Scientist: A proline at the start of a helix, directly after another proline, marks this site on a glutaredoxin-dependent peroxiredoxin.

The target sequence is MASKHWIAGVVIAAAAGMGAWVYSGAGQTAAPQSTFVLLDGSKQTTADLKGKVTLVNFWATSCTTCVAEMPEIVATHQKFQSQGFETLAVAMSYDPPSYVVNFADSRKLPFKVALDNTGAVARAWGDVQLTPTTYIVNKRGDIVKRYVGAPDFAELHRLIEKLLAEA

The starting minibinder is NEELRQFRRDLRFDIRVMRNSPDADPREGFRVFREGMERHLREFKERMRREGVSEEDLEELEEFFDEELDDYERRPVQ

This is the structural model for those sequences.
């Protein structure tokens, strides 16, 4: 059990971070430094997201809600990809790589899929434990929105349109 | 049983993928990976049991699993 001072320190730090995010006028926090291992074995980093609007989706093949929303994620990607929109689906650490590969191949997913078998990405991105969790990252590499559970896709599309119009 | 053979092939593939994964703390990364694979094994064994697979075959699968993960732990990437 953590001491009351340690817990208070963590709560204060979290609140200060949230407050600074809101105070800076956009509620934006730089996307955490991460290396994404893609299914083809290549690597992408958080810095590589700059210049594009990116949907970063934490999911698992065993997550019923994740699987049910996947067609809408695909449709969103297809709608915006030519306008500088990118999708990065990060499979949770507990999802066997072979299951993720089979899902991506059989469903012909048209976007990047990453493996996080060490848990390092989920931990860096706020210790993601619930799936689906979806982040929207703007062209500057800042997180501007987080959804826990399936997002309202109409609202999400309006947000993507706004972000794509920004510099 | 074809599902048991596929599980064995998948496990070896999964371990190979893990060997290529970056991590600043390789021991912690392996611990997380092993915990996920142990959960996967438990869920798979439960399904196989419902499908009538013998406990003897499930024990052999678990021994294979432990041997593969223990061997990887002794010989980590690079």
């Amino acid at each position: 059990m953590a001491s009351k001072h340690w817990i208070a320190g963590v709560v204060i730090a979290a609140a200060a971070g949230m407050g600074a995010w809101v105070y800076s006028g956009a509620g934006q926090t730089a996307a955490p430094q991460s290396t994404f291992v893609l299914l083809d074995g290549s690597k992408q980093t958080t810095a590589d997201l700059k210049g594009k609007v990116t949907l970063v989706n934490f999911w698992a093949t065993s997550c019923t809600t994740c699987v049910a929303e996947m067609p809408e994620i695909v449709a969103t990607h297809q709608k915006f990809q030519s306008q500088g929109f990118e999708t990065l689906a990060v499979a949770m650490s507990y999802d066997p790589p072979s299951y993720v590969v089979n899902f991506a191949d059989s469903r012909k997913l048209p976007f990047k899929v990453a493996l996080d078998n060490t848990g390092a990405v989920a931990r860096a991105w706020g210790d993601v434990q619930l799936t689906p969790t979806t982040y929207i990252v703007n062209k500057r590499g800042d997180i501007v929105k987080r959804y826990v559970g399936a997002p309202d896709f109409a609202e999400l599309h309006r947000l993507i349109e706004k972000l794509l119009a920004e510099a | 049983n074809e599902e048991l053979r596929q599980f064995r092939r998948d496990l070896r593939f999964d371990i190979r993928v893990m060997r290529n994964s970056p991590d600043a703390d390789p021991r912690e990364g392996f611990r997380v990976f092993r915990e996920g694979m142990e959960r996967h094994l438990r869920e798979f064994k439960e399904r196989m049991r419902r499908e009538g697979v013998s406990e003897e075959d499930l024990e052999e699968l678990e021994e294979f699993f432990d041997e593969e993960l223990d061997d990887y732990e002794r010989r980590p990437v690079q």

How do they meet?

Colleague: Every structure and effect here is a prediction, and none rests on a binding measurement. That proline is the target's P97. The binder's first helix lies against it through F13, D14 and V17, while D14 also hydrogen bonds to the target's S98. The second helix covers the target's Y94, P96, Y99, N117 and T118, and the connecting loop reaches a strand bearing the target's T35 and V37. The best design so far serves as the reference, beginning with this one.

Scientist: Does D14→N, in the binder's first helix, reduce binding to the target?

Colleague: Yes, it is predicted to reduce it sharply, so the reference stands. D14 rests on the target's P96 and P97 and hydrogen bonds to S98, including its backbone. With asparagine, the binder finds no reliable placement. A carboxylate suits the exposed backbone NH groups at the start of a helix, but without a dependable structure that explanation is tentative.

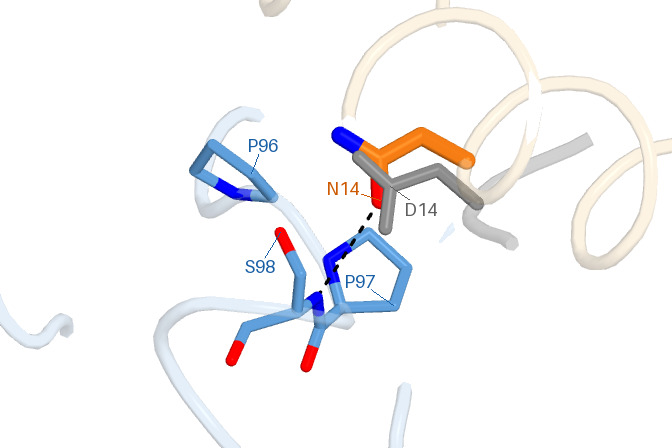
D14→N beside the target's P96, P97 and S98, with the old side chain gray, the new one orange and target residues blue. These views use one predicted model apiece and draw its polar contacts as dashes; the text counts only contacts that most of the models share.

Scientist: Is S21→H, in the binder's loop, likely to be harmful to binding?

Colleague: No, it is predicted to be beneficial, and this variant becomes the reference. Serine only grazes the target's T118, whereas histidine lies against V37, L115 and T118. The larger ring probably covers a partly hydrophobic patch that serine leaves open.

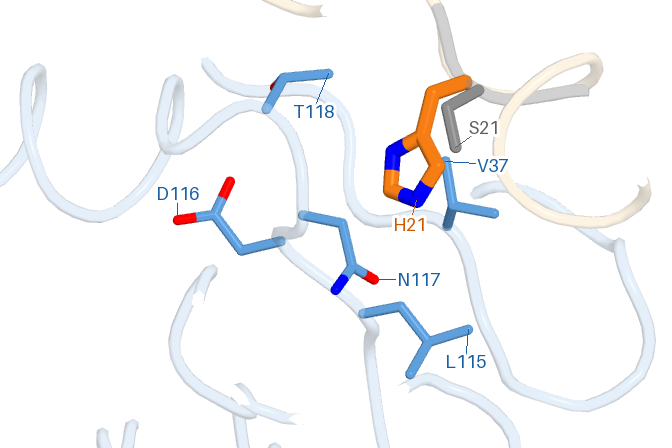
S21→H with the target's V37, L115, D116, N117 and T118.

Scientist: Would the D70→E variant, altered in the binder's third helix, outcompete the reference?

Colleague: No, it would be expected to lose by a wide margin, and D70 stays. Neither residue makes lasting contact with the target, and the charge is unchanged. The contacts do not explain this result.

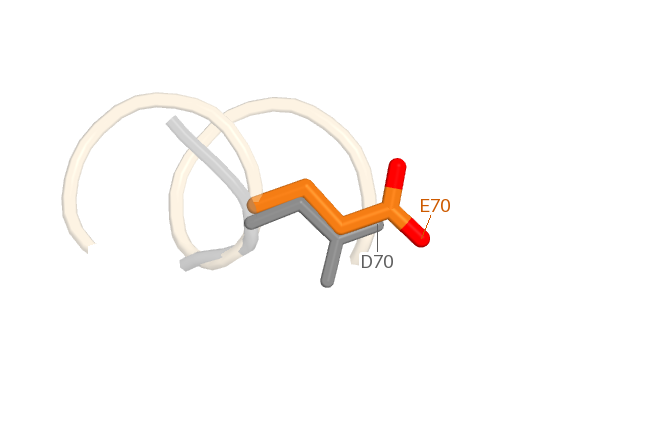
D70→E, with no target residue near enough to be drawn.

Scientist: Does F33→H, in the binder's second helix, reduce binding?

Colleague: Yes, predicted binding falls steeply, so we keep F33. It sits against the target's N117, and their backbones share a hydrogen bond. The histidine variant has no trustworthy bound arrangement. A smaller, more polar ring may be a poor support for that close approach.

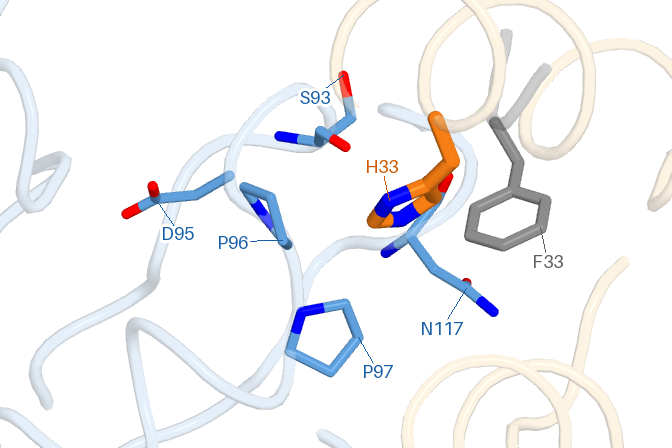
F33→H near the target's S93, D95, P96, P97 and N117.

Scientist: Is N20→W, at the end of the binder's first helix, likely to be harmful?

Colleague: No, it is likely beneficial by the predictions, and it joins H21 in the reference. Asparagine merely brushes the target's V37 and K43. Tryptophan spreads over V37, L39, D40, G41 and L115, and its backbone hydrogen bonds to K43. The binder's H21 also gains a hydrogen bond to the target's N117 backbone, while its M18 and P22 lose their hold on the target's T118 and V37, respectively. The broad indole probably pays for those losses by covering hydrophobic surface.

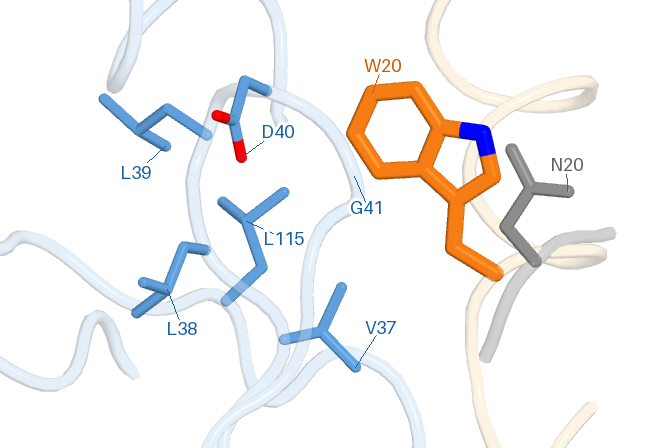
N20→W with the target's V37, L38, L39, D40, G41 and L115.

Scientist: Would D14→N, made on this reference, outcompete it?

Colleague: Plausibly not; they look evenly matched in the predictions, and D14 remains. Asparagine loses contact with the target's P96 but keeps P97 and the hydrogen bonds to S98. So the charge is not indispensable. Perhaps W20 and H21 now anchor the binder well enough to absorb a replacement that the starting design cannot.

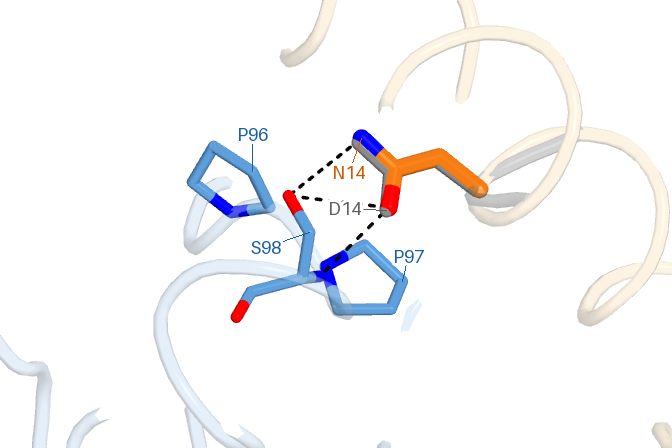
D14→N in the design carrying W20 and H21, beside the target's P96, P97 and S98.

Scientist: Does M18→F/P26→E, in the binder's first helix and loop, reduce binding?

Colleague: No, it increases predicted binding, and both replacements enter the reference. Methionine only skims the target's N117 and T118, while phenylalanine settles against them. Position 26 stays clear of the target either way. The binder's H21 now reaches the target's D116 and its D23 hydrogen bonds to T118, though its W20 lets go of L115. A rigid ring may fit this target loop better, but the gain cannot be assigned to either replacement alone.

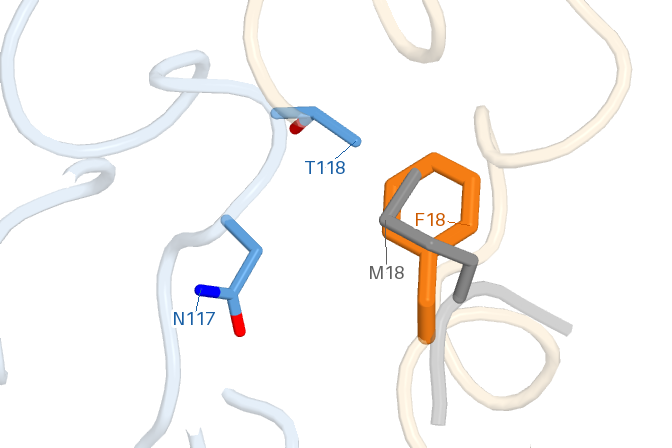
M18→F with the target's N117 and T118.

Scientist: Is H40→W, in the binder's second helix, likely to be harmful?

Colleague: No, it is predicted to be neutral, and the reference keeps H40. Both rings lie against the target's P96 and Y99, and tryptophan adds a hydrogen bond to Y99. That bond may simply trade against one to water, bringing little net gain.

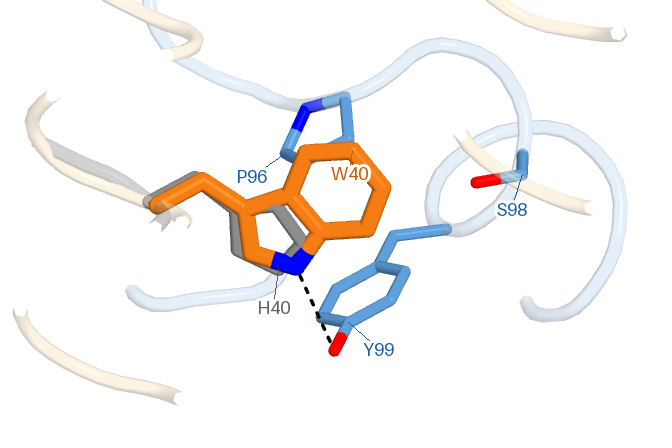
H40→W beside the target's P96, S98 and Y99.

Scientist: Would the F33→L variant outcompete the reference?

Colleague: No, it would be expected to lose, so F33 stays. Leucine preserves both the contact with the target's N117 and the backbone hydrogen bond. However, the binder's F18 leaves the target's T118 and touches P97 instead. Together with the histidine result, this suggests that a large nonpolar ring at position 33 helps hold its neighbours in place.

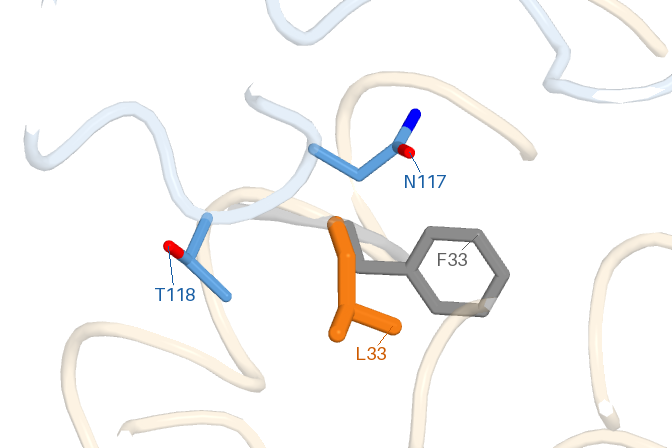
F33→L with the target's N117 and T118.

Scientist: Does W20→V/H40→E reduce binding?

Colleague: Yes, the predicted reduction is large, and neither is kept. In the reference, W20 covers the target's V37 and L39 through G41, while H40 meets its P96 and Y99. The variant has no convincing docked position. Valine probably covers too little, and glutamate may put a charge against nonpolar rings, but their effects cannot be separated.

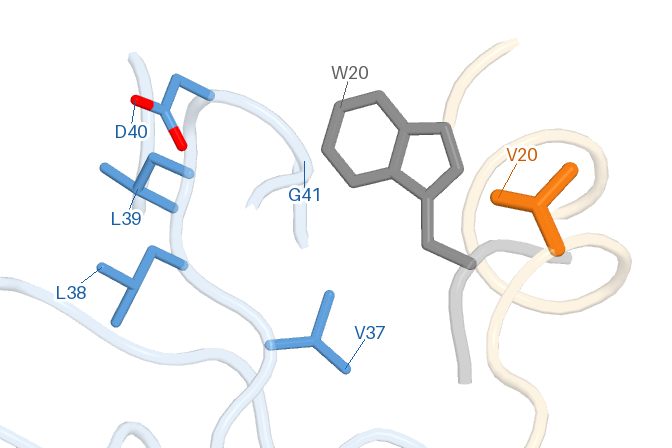
W20→V with the target's V37, L38, L39, D40 and G41.

Scientist: Is G29→D, in the binder's second helix, likely to be harmful?

Colleague: Yes, it is predicted to be very harmful, so glycine stays. G29 lightly touches the target's N117 and T118. Aspartate presses on T118 and forms a salt bridge with the target's R123, but the backbone hydrogen bond between the binder's F33 and the target's N117 disappears. The added side chain probably props the helix away, costing more than the salt bridge returns.

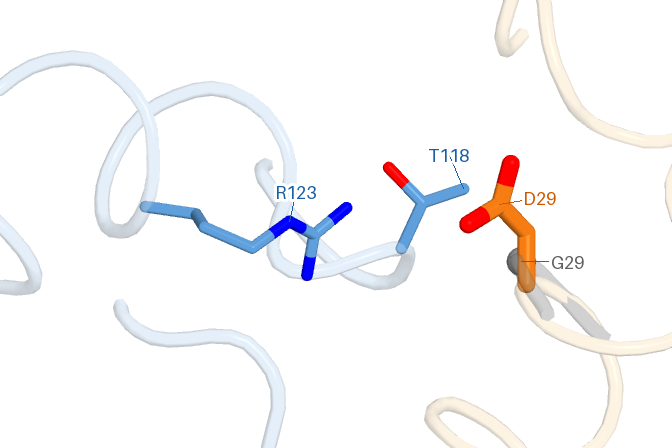
G29→D with the target's T118 and R123.

Scientist: Would the H21→L variant outcompete the reference?

Colleague: Plausibly not; they are predicted to be about level, and H21 remains. Leucine keeps the target's V37, N117 and T118, trades D116 for L115, and gives up the hydrogen bond to the N117 backbone. The binder's W20 also loses the target's L39 and its bond to K43. Better hydrophobic contact may offset those losses.

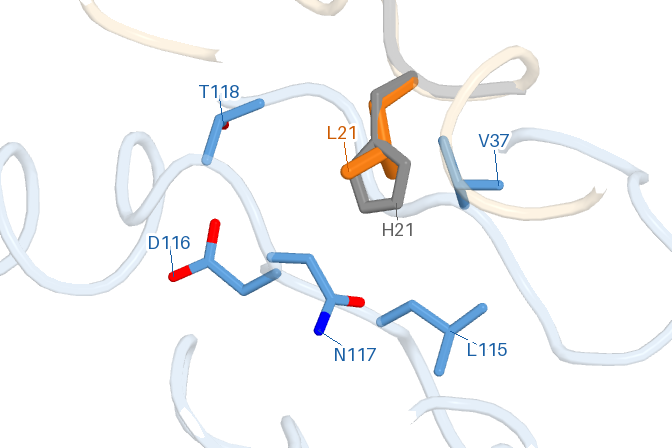
H21→L with the target's V37, L115, D116, N117 and T118.

Scientist: Does R47→K, in the binder's second helix, reduce binding?

Colleague: No, predicted binding holds, and the reference is unchanged. Arginine just brushes the target's Y99, and lysine makes no persistent contact. Such a marginal touch seems to contribute little.

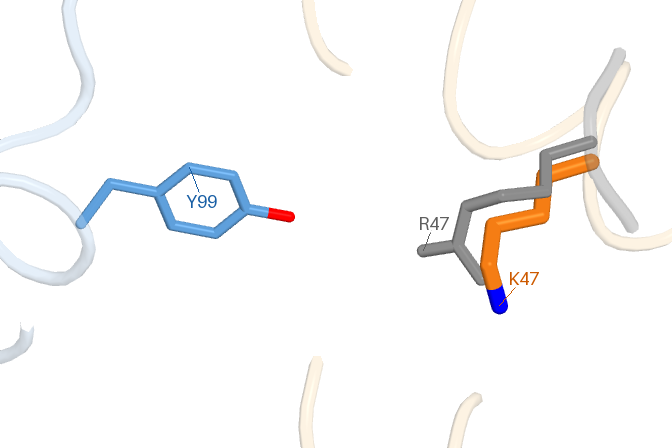
R47→K near the target's Y99.

Scientist: Is D23→L/H40→M, in the binder's loop and second helix, likely to be harmful?

Colleague: Yes, it is likely harmful by the predictions, and neither is carried forward. D23 touches and hydrogen bonds to the target's T118, whereas leucine disengages. Methionine retains the contacts H40 has with the target's P96 and Y99. Elsewhere, the binder's R39 loses the target's Y94, and its D14 gains contact with S98. The missing bond to T118 is a plausible cause, though neither replacement is tested alone.

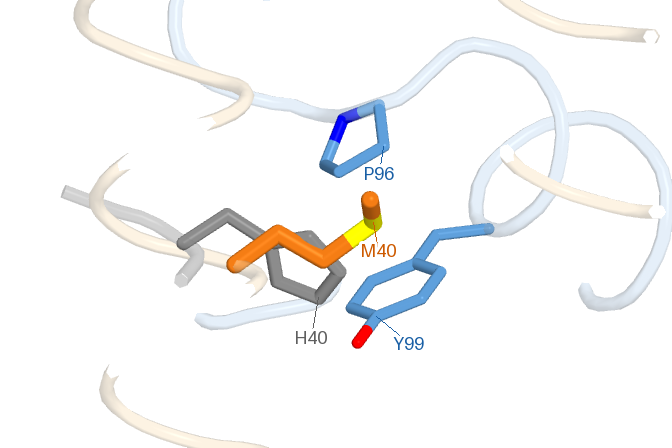
H40→M beside the target's P96 and Y99.

Scientist: Would the P22→F variant, altered in the binder's loop, outcompete the reference?

Colleague: No, it would be expected to lose, so P22 stays. Proline rests on the target's T35. Phenylalanine moves onto V37, L115, N117 and T118, surface that the binder's W20 and H21 already largely occupy. H21 now reaches the target's G41, W20 loses V37 and L39, and the binder's F13 comes off P97. The new ring seems to displace useful contacts, and the loop may also miss proline's rigidity.

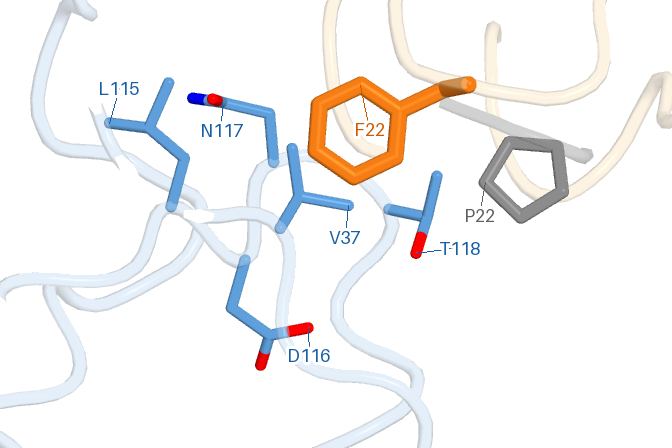
P22→F, with the old binder laid onto the new pose, near the target's V37, L115, D116, N117 and T118.

Scientist: Does H21→F reduce binding?

Colleague: No, binding is predicted to hold, and H21 is retained. Phenylalanine keeps the target's V37, D116, N117 and T118 and adds L115, but lacks the hydrogen bond to the N117 backbone. With histidine, leucine and phenylalanine comparable, and histidine ahead of serine, filling this space probably matters more than making that bond.

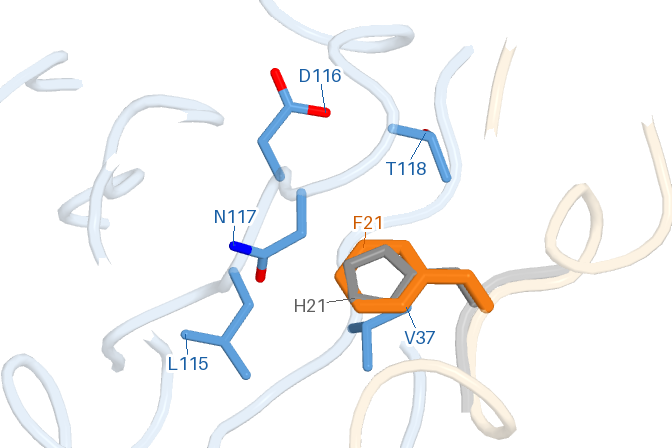
H21→F with the target's V37, L115, D116, N117 and T118.

Scientist: Which design comes out best overall?

Colleague: The one carrying M18→F/N20→W/S21→H/P26→E. It is predicted to bind far better than the start, with a confidently modelled interface.

Its sequence is NEELRQFRRDLRFDIRVFRWHPDADEREGFRVFREGMERHLREFKERMRREGVSEEDLEELEEFFDEELDDYERRPVQ

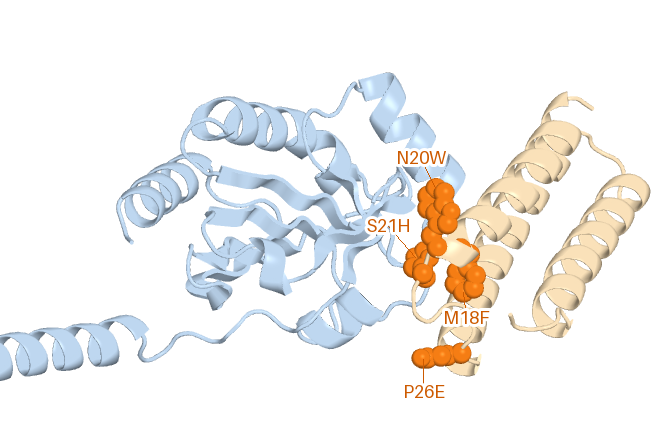
The final complex, with the target pale blue, the binder pale orange and side chains that differ from the start as orange spheres.

Scientist: What does this target want from a binder?

Colleague: The predictions favor broad coverage of the target's V37 to G41 stretch and its L115 to T118 segment. On the binder, that means a large aromatic at 20, a bulky residue such as histidine, leucine or phenylalanine at 21, and phenylalanine at 33. F18 and D23 also lie against the target's T118, though their separate contributions are uncertain.

At the target's P96 to Y99, the favored design has nonpolar F13 and V17 on P97, a hydrogen bond partner for S98 at binder position 14, and histidine at 40, where tryptophan does about as well. Aspartate is the safer choice at 14, since asparagine is tolerated only in the improved design.

The predictions argue against replacing the binder's G29 with aspartate, crowding its loop with a ring at 22, or making 33 smaller or more polar. They also favor leaving D70 alone, for reasons the contacts do not reveal. An added hydrogen bond or salt bridge is no guarantee of improvement here, especially if it disturbs the close backbone fit against the target's N117.